# A Minibinder for a Putative Quinol Monooxygenase

The target is a putative quinol monooxygenase from an unclassified *Parabacteroides*.

Target sequence: MKKMLFSLACGLILLSGCNQPAAEKAAGDGCCGISKDSMQIVMNIPMKIKPESLSAYLAAFEKCRQGTLQEPGVIEYETFRSLTDSTELFLFERWKDTPSHKAHMETPHFKQYKEETTGMRDTTFSKKTVVTYVCPAVNP

Starting binder design: MIPNIILRVKKVTEKLINEIKDIVEEYMSDDSVEFMGFSKRAVFVQVNPDDGEENFKKLRKKIIEFVKKNKGMRVEFQIYDDEEEE

The predicted pose of the binder on its target:
Amino acid sequence: MKKMLFSLACGLILLSGCNQPAAEKAAGDGCCGISKDSMQIVMNIPMKIKPESLSAYLAAFEKCRQGTLQEPGVIEYETFRSLTDSTELFLFERWKDTPSHKAHMETPHFKQYKEETTGMRDTTFSKKTVVTYVCPAVNP
Amino acid sequence: MIPNIILRVKKVTEKLINEIKDIVEEYMSDDSVEFMGFSKRAVFVQVNPDDGEENFKKLRKKIIEFVKKNKGMRVEFQIYDDEEEE
Repeated sequence: MKKMLFSLACGLILLSGCNQPAAEKAAGDGCCGISKDSMQIVMNIPMKIKPESLSAYLAAFEKCRQGTLQEPGVIEYETFRSLTDSTELFLFERWKDTPSHKAHMETPHFKQYKEETTGMRDTTFSKKTVVTYVCPAVNP
Repeated sequence: MIPNIILRVKKVTEKLINEIKDIVEEYMSDDSVEFMGFSKRAVFVQVNPDDGEENFKKLRKKIIEFVKKNKGMRVEFQIYDDEEEE
């Protein structure tokens, strides 16, 4: 298995990997032949929460998650706690398409989460968010 | 590319976490493990197989064998070709 990689920093593009051996094809352009707006979005969001804020953060996140799970475009929305640092979290999101993710950011539950969690993140934490565009699985 | 390994169960226990941690550490160095963590319903492992592709194959095989021995557990291997930073 080798990297099929693209950089998607803004400014540019894009790309995606197709899952292998999952059901996705490995197109030469890395994008199963559809527009970026129609590709699924996977977001790997590592973060660290100030110790004194951790319980409040997790409560705020869970409220947001319950609302988010009602959105028609969500596929995955979950946070994981690190085994090695109890204040390190990993937010895993998967969205059906770009419009669905944009709609999520306009919801009352997301806006409430952003307000409630202001200042809770440890800004010295340097792990990077990774955003991937993925071909949707084909259902027969 | 950074594969995600997601083991989904009805309830994560400390025993499960420790078993998965031991399996991962047998094959992957600390530098190759980007994240190991858990939620109520899943154990999530993210590894970088660049210089450890053979070890990653062994890890994958061991995880599959482990899952087969545990009723009600599923595993997903999500392998993406994507941008790695922001």

Every structure and every change in binding described here is a computer model's prediction; none was measured in an experiment.

## The first strand and the middle of the sheet

After aspartate in place of Pro3, glycine in place of Asn4, glutamate in place of Gln46 and leucine in place of Ile79, does the binder bind the target more or less avidly than the starting design, the first parent sequence?

Less avidly, the model predicts, so the starting design remains the parent. Asn4, on the binder's first strand, lightly touches the target's Asn44 and Phe92; glycine has no side chain to do so. Glu46 still packs on the target's Phe90, Leu79 only grazes the target's Ile13, and residue 3 touches nothing either way. The binder also shifts, and its Phe44 loses the target's Phe92. A new salt bridge from the binder's Glu76 to the target's Arg94 does not make up the difference. With four substitutions together, the blame cannot be assigned.

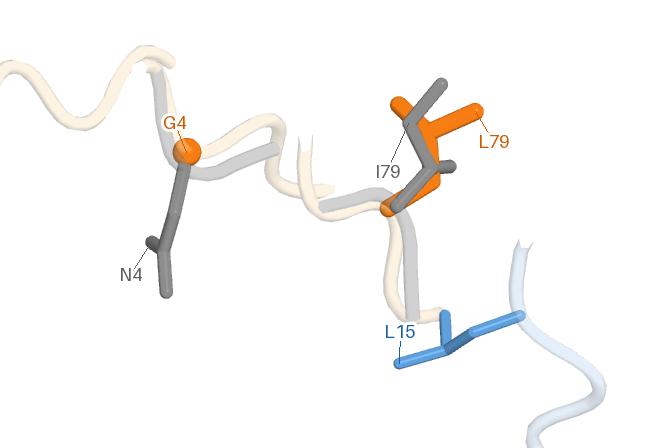
Close-up of leucine in place of Ile79 and glycine in place of Asn4, with the old side chains in gray, the new ones in orange and the target's Leu15 in blue. In every panel, a dashed line is a polar contact in that particular model; some don't hold up in repeat predictions, and the text doesn't count them.

Do lysine in place of Asn4, tryptophan in place of Phe38, asparagine in place of Gln46 and lysine in place of Glu86 strengthen the binding of the binder to the target?

No, predicted binding stays about the same, and the parent sequence is kept. Lys4 now packs on the target's Phe92. Trp38, on the second strand, does what Phe38 did: it pairs backbone to backbone with the target's Arg81 and packs on Arg81 and Leu83. Asn46 has a shorter side chain than glutamine and only grazes the target's Phe90. Residue 86, in the tail, makes no contact before or after. The small gain at 4 and the small loss at 46 may roughly cancel.

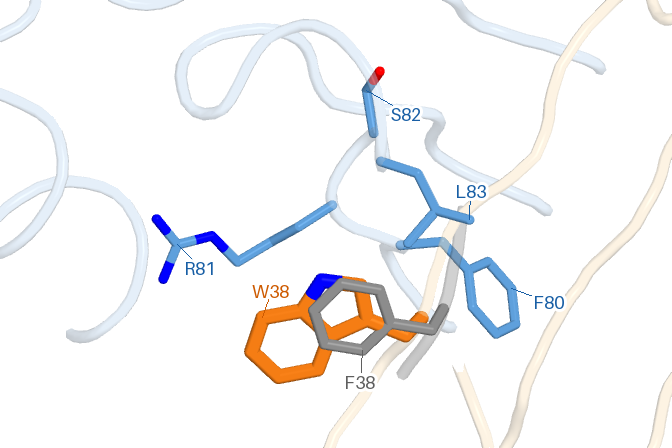
Close-up of tryptophan in place of Phe38, with the target's Phe80, Arg81, Ser82 and Leu83.

Does the binder bind the target better with valine in place of Arg8, tyrosine in place of Phe44, methionine in place of Glu85 and glutamine in place of Glu86?

No, much worse, by the model's estimate; the parent sequence stands. Arg8, on the first strand, forms salt bridges with the target's Glu76 and Glu78. Valine carries no charge and touches nothing there. Tyr44, on the third strand, keeps the target's Phe80 and Phe90 but loses Phe92. In the tail, Met85 just reaches the target's Thr129 and Gln86 reaches nothing. Losing the positive charge opposite two glutamates probably costs a good deal, though the trial cannot separate it from the change at 44.

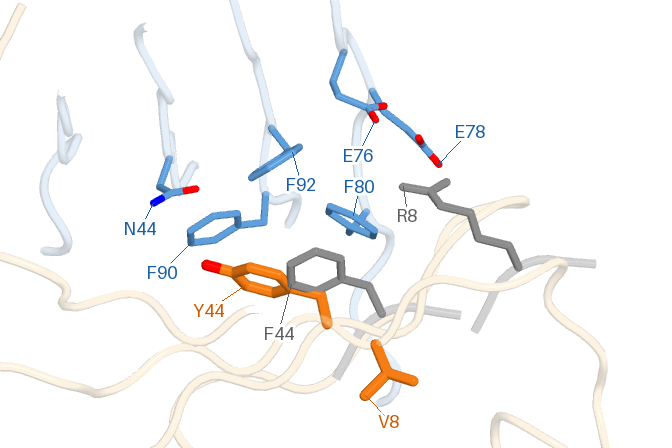
Close-up of tyrosine in place of Phe44 and valine in place of Arg8, with the target's Asn44, Glu76, Glu78, Phe80, Phe90 and Phe92.

If tryptophan in place of Phe44 went into the binder, would the complex with the target be more or less stable?

Far less stable, according to the prediction, and the parent sequence does not change. Phe44 packs against the target's Phe80, Phe90 and Phe92. With tryptophan, the model cannot settle on a reliable placement for the binder, so there are no new contacts to compare. Tryptophan is aromatic too, but larger, and size may be the problem. This is the trial's only substitution, so the predicted loss belongs to it.

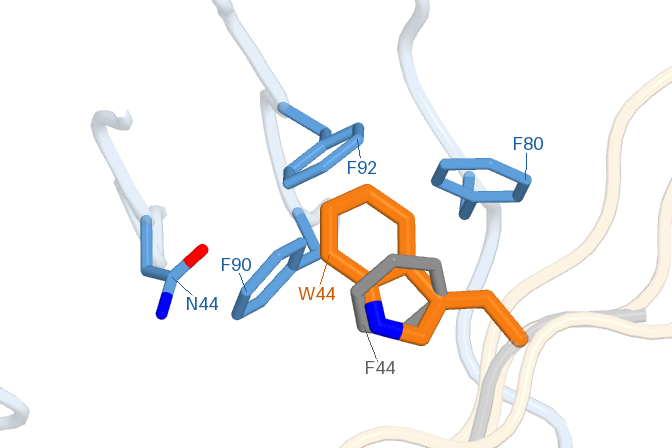
Close-up of tryptophan in place of Phe44, with the target's Asn44, Phe80, Phe90 and Phe92.

## The amino terminus and the second strand

True or false: the variant with glutamate in place of Met1 binds the target less tightly than the parent sequence does.

False; it is predicted to bind more tightly, and it becomes the new parent sequence. Met1, in the loop at the binder's start, packs on the target's Lys3. Glu1 makes no lasting contact of its own, while the binder shifts and its Asn4 gains a hydrogen bond to the target's Asn44. The contacts explain this only in part. A negative charge in the neighborhood of the target's lysines may help even without touching them.

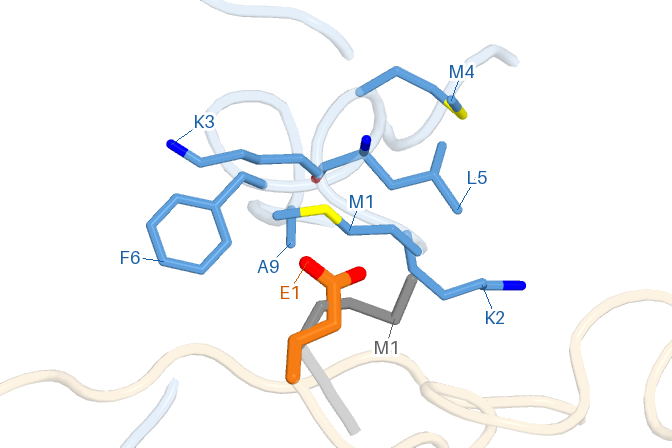
Close-up of glutamate in place of Met1, with the target's residues Met1 to Phe6 and Ala9.

After methionine in place of Phe38, valine in place of Arg41, glutamine in place of Pro49 and glutamine in place of Glu53, does the binder bind the target more or less avidly?

Less avidly, it is predicted, so the Glu1 design stays the parent. Met38 keeps the backbone pairing with the target's Arg81 and the packing on Leu83, but no longer packs on Arg81. Arg41, in a loop, sits near the target's Arg65, a pairing of like charges; valine removes that, yet finds no contact of its own. Residues 49 and 53 touch nothing before or after. The lost aromatic ring at 38 may matter, but the trial does not isolate it.

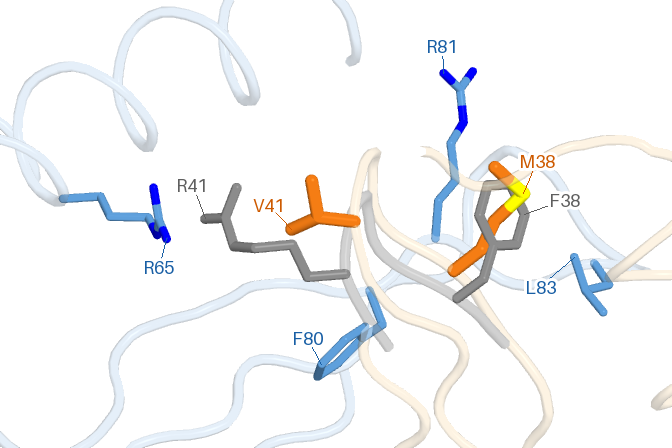
Close-up of methionine in place of Phe38 and valine in place of Arg41, with the target's Arg65, Phe80, Arg81 and Leu83.

Do serine in place of Phe35, threonine in place of Phe38 and aspartate in place of Pro49 strengthen the binding of the binder to the target?

No, predicted binding gets much weaker, and the parent sequence is unchanged. Phe35, on the second strand, packs on the target's Phe80, Ser82 and Phe90, and Phe38 packs on Arg81 and Leu83. Pro49 makes no lasting contact with the target. The variant has no dependable modelled placement, so its contacts cannot be read. Serine and threonine are small and polar, and probably replace the greasy surface of two phenylalanines poorly.

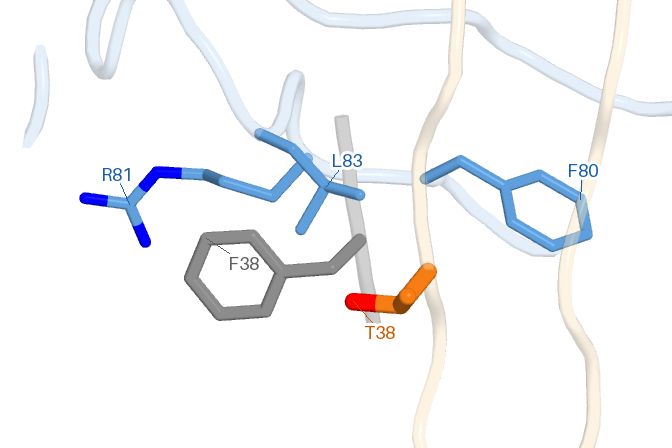
Close-up of threonine in place of Phe38, with the target's Phe80, Arg81 and Leu83.

## The strand ends and the third strand

Does the binder bind the target better with aspartate in place of Asn4, serine in place of Ala42, leucine in place of Gln78 and asparagine in place of Asp81?

Yes, better, the model predicts, and all four are carried forward in the new parent sequence. Asp4 gives up the hydrogen bond to the target's Asn44 and only grazes Val42, Asn44 and Phe92. Ser42, on the third strand, still packs on the target's Phe80. Leu78, on the fourth strand, keeps Phe92 and adds Arg94. Asn81 loses both the packing on the target's Ala9 and a backbone hydrogen bond to Thr132. Leucine, being hydrophobic, probably suits Phe92 better than glutamine does, but no one substitution can claim the gain.

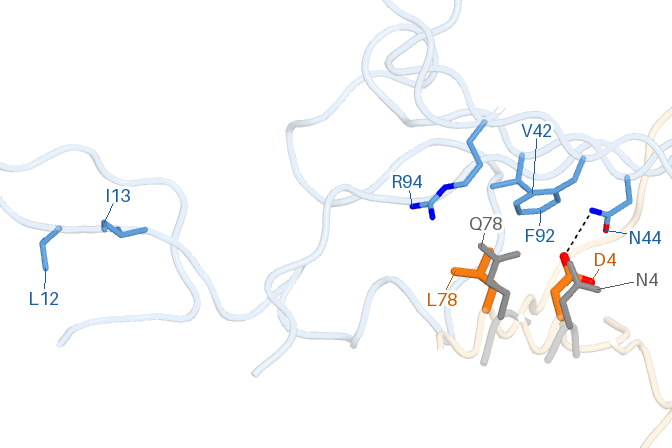
Close-up of leucine in place of Gln78 and aspartate in place of Asn4, with the target's Leu12, Ile13, Val42, Asn44, Phe92 and Arg94.

If valine in place of Phe38, tyrosine in place of Ser42, serine in place of Phe44 and leucine in place of Asp82 went into the binder, would the complex with the target be more or less stable?

Much less stable, by prediction; the parent sequence holds. Val38 keeps its backbone pairing with the target's Arg81 but packs only on Leu83. Ser44 keeps Phe80 and loses Phe90 and Phe92. Tyr42 gains a hydrogen bond to the target's Glu76 and packs on Glu78 and Phe80, while Leu82 grazes Val130. As the binder shifts, Arg8 loses its salt bridges to the target's Glu76 and Glu78. Serine is too small and polar to stand in for an aromatic ring, which is a likely part of the loss.

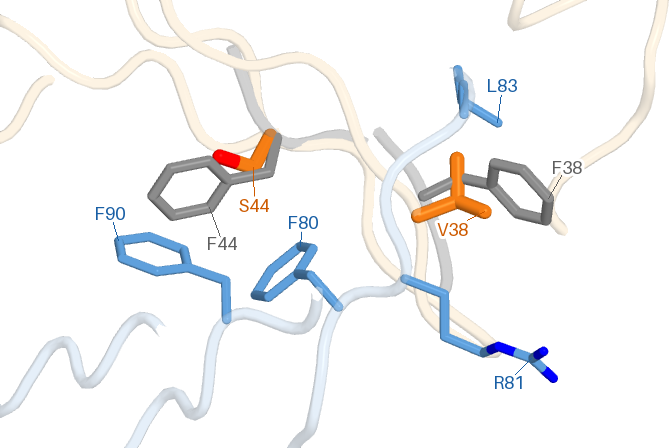
Close-up of valine in place of Phe38 and serine in place of Phe44, with the target's Phe80, Arg81, Leu83 and Phe90.

True or false: the variant with phenylalanine in place of Glu34 binds the target less tightly than the parent sequence does.

True; it is predicted to bind less tightly, and the parent sequence remains. Residue 34, on the second strand, makes a hydrogen bond from its backbone to the target's Lys127, and this survives the substitution. The listed contacts therefore do not explain the result. One possibility is that glutamate's negative charge favors the nearby lysine, which phenylalanine cannot do.

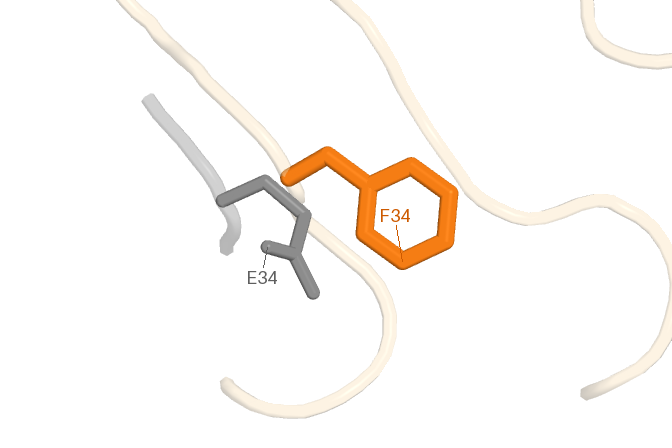
Close-up of phenylalanine in place of Glu34, where no target residue is close enough to be drawn.

## Around Gly37 and Phe35

After tryptophan in place of Gly37, aspartate in place of Arg41, leucine in place of Glu84 and tyrosine in place of Glu86, does the binder bind the target more or less avidly?

Far less avidly, the model predicts, so the parent sequence is retained. Gly37, on the second strand, lies lightly against the target's Phe80, Arg81, Ser82 and Leu83. Trp37 packs on a wider stretch of the target that includes Phe80, Arg81 and Phe90. Leu84 pairs with the target's Val131 through the backbone and packs on Tyr133; Tyr86 packs on His101 and Val131. Asp41, however, sits near the target's Glu78, like charge beside like. The binder takes up a different position altogether, perhaps because so large a side chain does not fit where glycine was. More contacts do not guarantee better predicted binding.

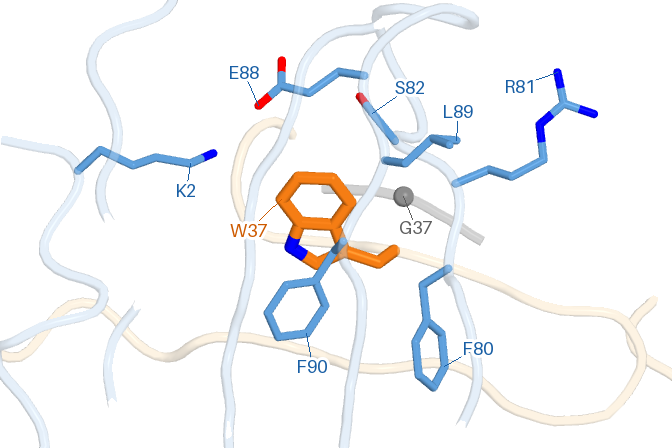
Close-up of tryptophan in place of Gly37, with the target's Lys2, Phe80, Arg81, Ser82, Glu88, Leu89 and Phe90.

Do alanine in place of Gly37, glutamate in place of Gln46 and glutamine in place of Glu76 strengthen the binding of the binder to the target?

No, binding is predicted to get much weaker, and the parent sequence stays. In the parent, the binder's Glu76, on the fourth strand, forms a salt bridge with the target's Arg94, though it also sits near the target's own Glu76. Gln46 packs on Phe90. The variant's placement is too uncertain to read. Neutral glutamine cannot form that salt bridge, a plausible part of the loss, but the three substitutions are not separated.

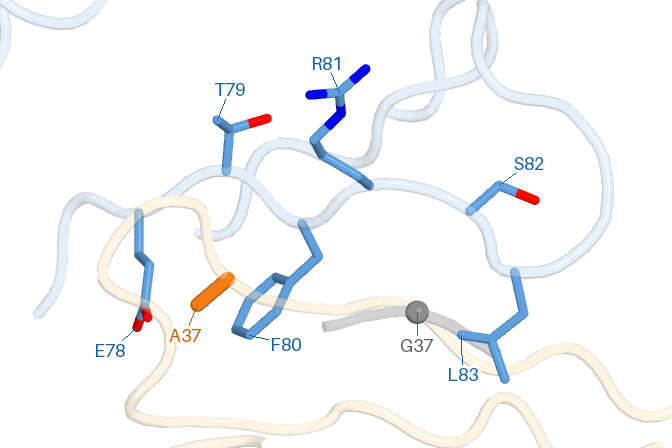
Close-up of alanine in place of Gly37, with the target's Glu78, Thr79, Phe80, Arg81, Ser82 and Leu83.

Does the binder bind the target better with leucine in place of Phe35, valine in place of Ile79, lysine in place of Asp82 and aspartate in place of Glu84?

No, far worse in the model's view; the parent sequence is not replaced. Leu35 packs on the target's Asn44 and Phe90 but loses Phe80 and Ser82. Val79 gains a backbone hydrogen bond to the target's Asn139, residues 82 and 84 touch nothing before or after, and the binder's Gln46 loses Phe90. Leucine is hydrophobic but lacks the aromatic ring, which may be what this spot misses.

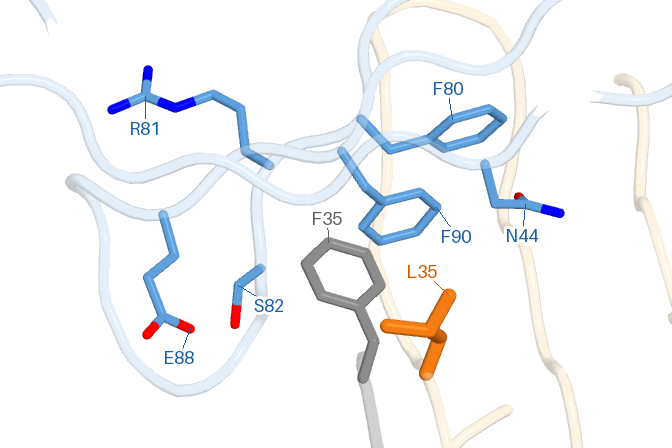
Close-up of leucine in place of Phe35, with the target's Asn44, Phe80, Arg81, Ser82, Glu88 and Phe90.

## The hydrophobic face and the tail

If leucine in place of Ile6, leucine in place of Met36 and valine in place of Glu86 went into the binder, would the complex with the target be more or less stable?

More stable, it is predicted, and all three join the new parent sequence. Leu6, on the first strand, packs on the target's Phe80, where Ile6 packed on Phe92. Leu36 keeps Met36's backbone pairing and packing with Leu83. Val86 turns an idle tail position into a contact, pairing with the target's Thr129 through the backbone and packing on Thr129 and Val131. Nearby, Asn81 pairs with Tyr133, Asp82 packs on Lys36 and Glu83 packs on Val130. An uncharged, hydrophobic residue at 86 probably suits Val131, though the gain is shared by three substitutions.

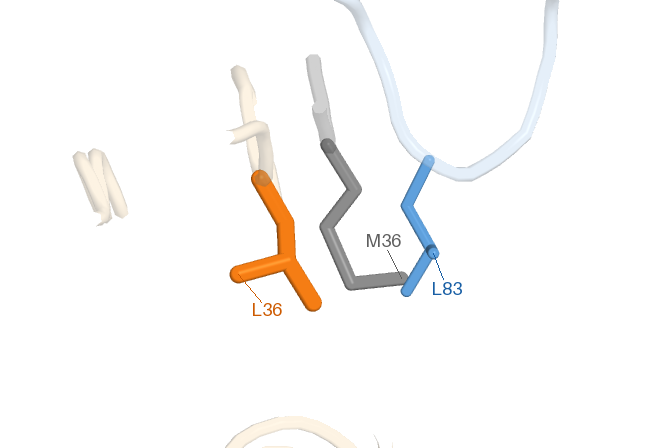
Close-up of leucine in place of Met36, with the target's Leu83.

True or false: the variant with leucine in place of Glu1, leucine in place of Ile17, glutamate in place of Phe35 and leucine in place of Phe38 binds the target less tightly than the parent sequence does.

True; it is predicted to bind far less tightly, and the parent sequence is kept. Ile17, on the first helix, packs on the target's Leu83; Phe35 packs on Phe80, Ser82 and Phe90; Phe38 pairs with Arg81 through the backbone. No trustworthy placement emerges for the variant. A charged glutamate among the target's phenylalanines is a likely contributor, but not a proven sole cause.

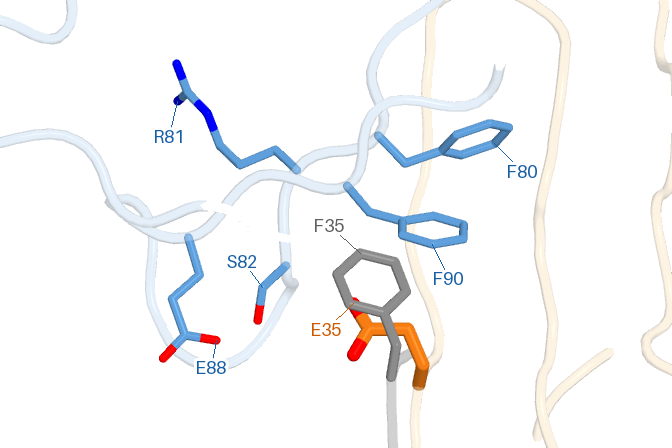
Close-up of glutamate in place of Phe35, with the target's Phe80, Arg81, Ser82, Glu88 and Phe90.

After isoleucine in place of Phe44, does the binder bind the target more or less avidly?

Less avidly, by the model's reckoning, and the parent sequence stays. Ile44 still packs on the target's Phe80 and Phe90 but loses Phe92. Phe35 gains packing on Glu88, which does not compensate. Isoleucine is hydrophobic but not aromatic and is smaller than phenylalanine, so it probably fills the space among those rings less well. As a lone substitution, it carries the whole predicted loss.

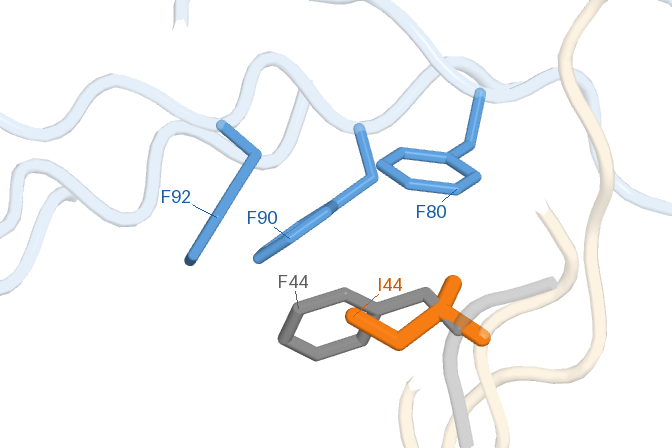
Close-up of isoleucine in place of Phe44, with the target's Phe80, Phe90 and Phe92.

Do alanine in place of Glu53, tryptophan in place of Leu78 and histidine in place of Val86 strengthen the binding of the binder to the target?

No, predicted binding gets much weaker, and the parent sequence is unchanged. Trp78 packs on the target's Gly11 and Arg94 but gives up Phe92. His86 loses both the backbone pairing with Thr129 and the packing on Thr129 and Val131. Residue 53 touches no target residue before or after. Elsewhere, the binder's Glu76 loses its salt bridge with Arg94, and Ser42 loses a hydrogen bond to Glu78. Tryptophan's bulk may push the strand out of place, but the change at 86 could contribute as well.

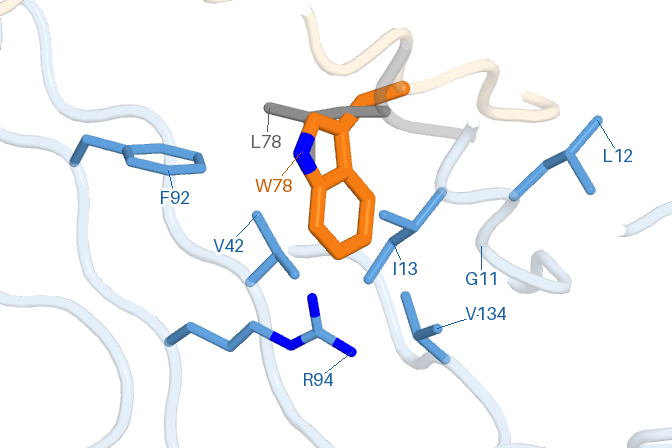
Close-up of tryptophan in place of Leu78, with the target's Gly11, Leu12, Ile13, Val42, Phe92, Arg94 and Val134.

## What this target wants from a binder

The best design overall is the last parent sequence, carrying Glu1, Asp4, Leu6, Leu36, Ser42, Leu78, Asn81 and Val86. It is predicted to bind far more strongly than the starting design.

Final binder design: EIPDILLRVKKVTEKLINEIKDIVEEYMSDDSVEFLGFSKRSVFVQVNPDDGEENFKKLRKKIIEFVKKNKGMRVEFLIYNDEEEV

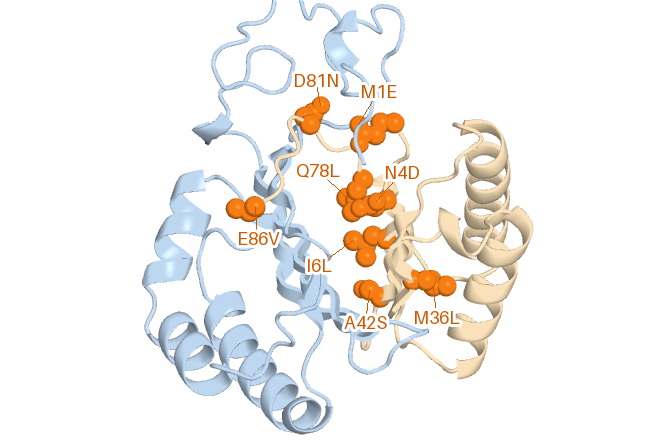
The whole final complex, with the target in pale blue, the binder in pale orange and the side chains that differ from the starting design as orange spheres.

The predictions favor a hydrophobic, partly aromatic face on the binder's sheet, framed by well-placed charges. Position 44 gives the clearest lesson: phenylalanine sits among the target's Phe80, Phe90 and Phe92, and tryptophan and isoleucine each weaken predicted binding on their own. Position 35 also appears to want phenylalanine, since serine, leucine and glutamate all appear in variants predicted to be much weaker, though always with other changes. Position 38 seems to accept phenylalanine or tryptophan; smaller side chains there appear only in variants with weaker predictions, again in company.

For charge, the predictions favor keeping Arg8 opposite the target's Glu76 and Glu78, and the binder's Glu76 opposite Arg94, though neither was tested alone. Glutamate is favored over methionine at position 1 and over phenylalanine at 34, both from single substitutions whose contacts leave the reason uncertain. Leucine at 78 and valine at 86 seem to suit the target's Phe92 and Val131, and each arrived in a group with improved predictions. Gly37 is best left alone, as both alanine and tryptophan there came with large predicted losses.

What the predictions advise against, then, is polar or charged residues facing the target's phenylalanines, extra bulk at 37, 44 or 78, and the assumption that more contacts mean a better predicted binder.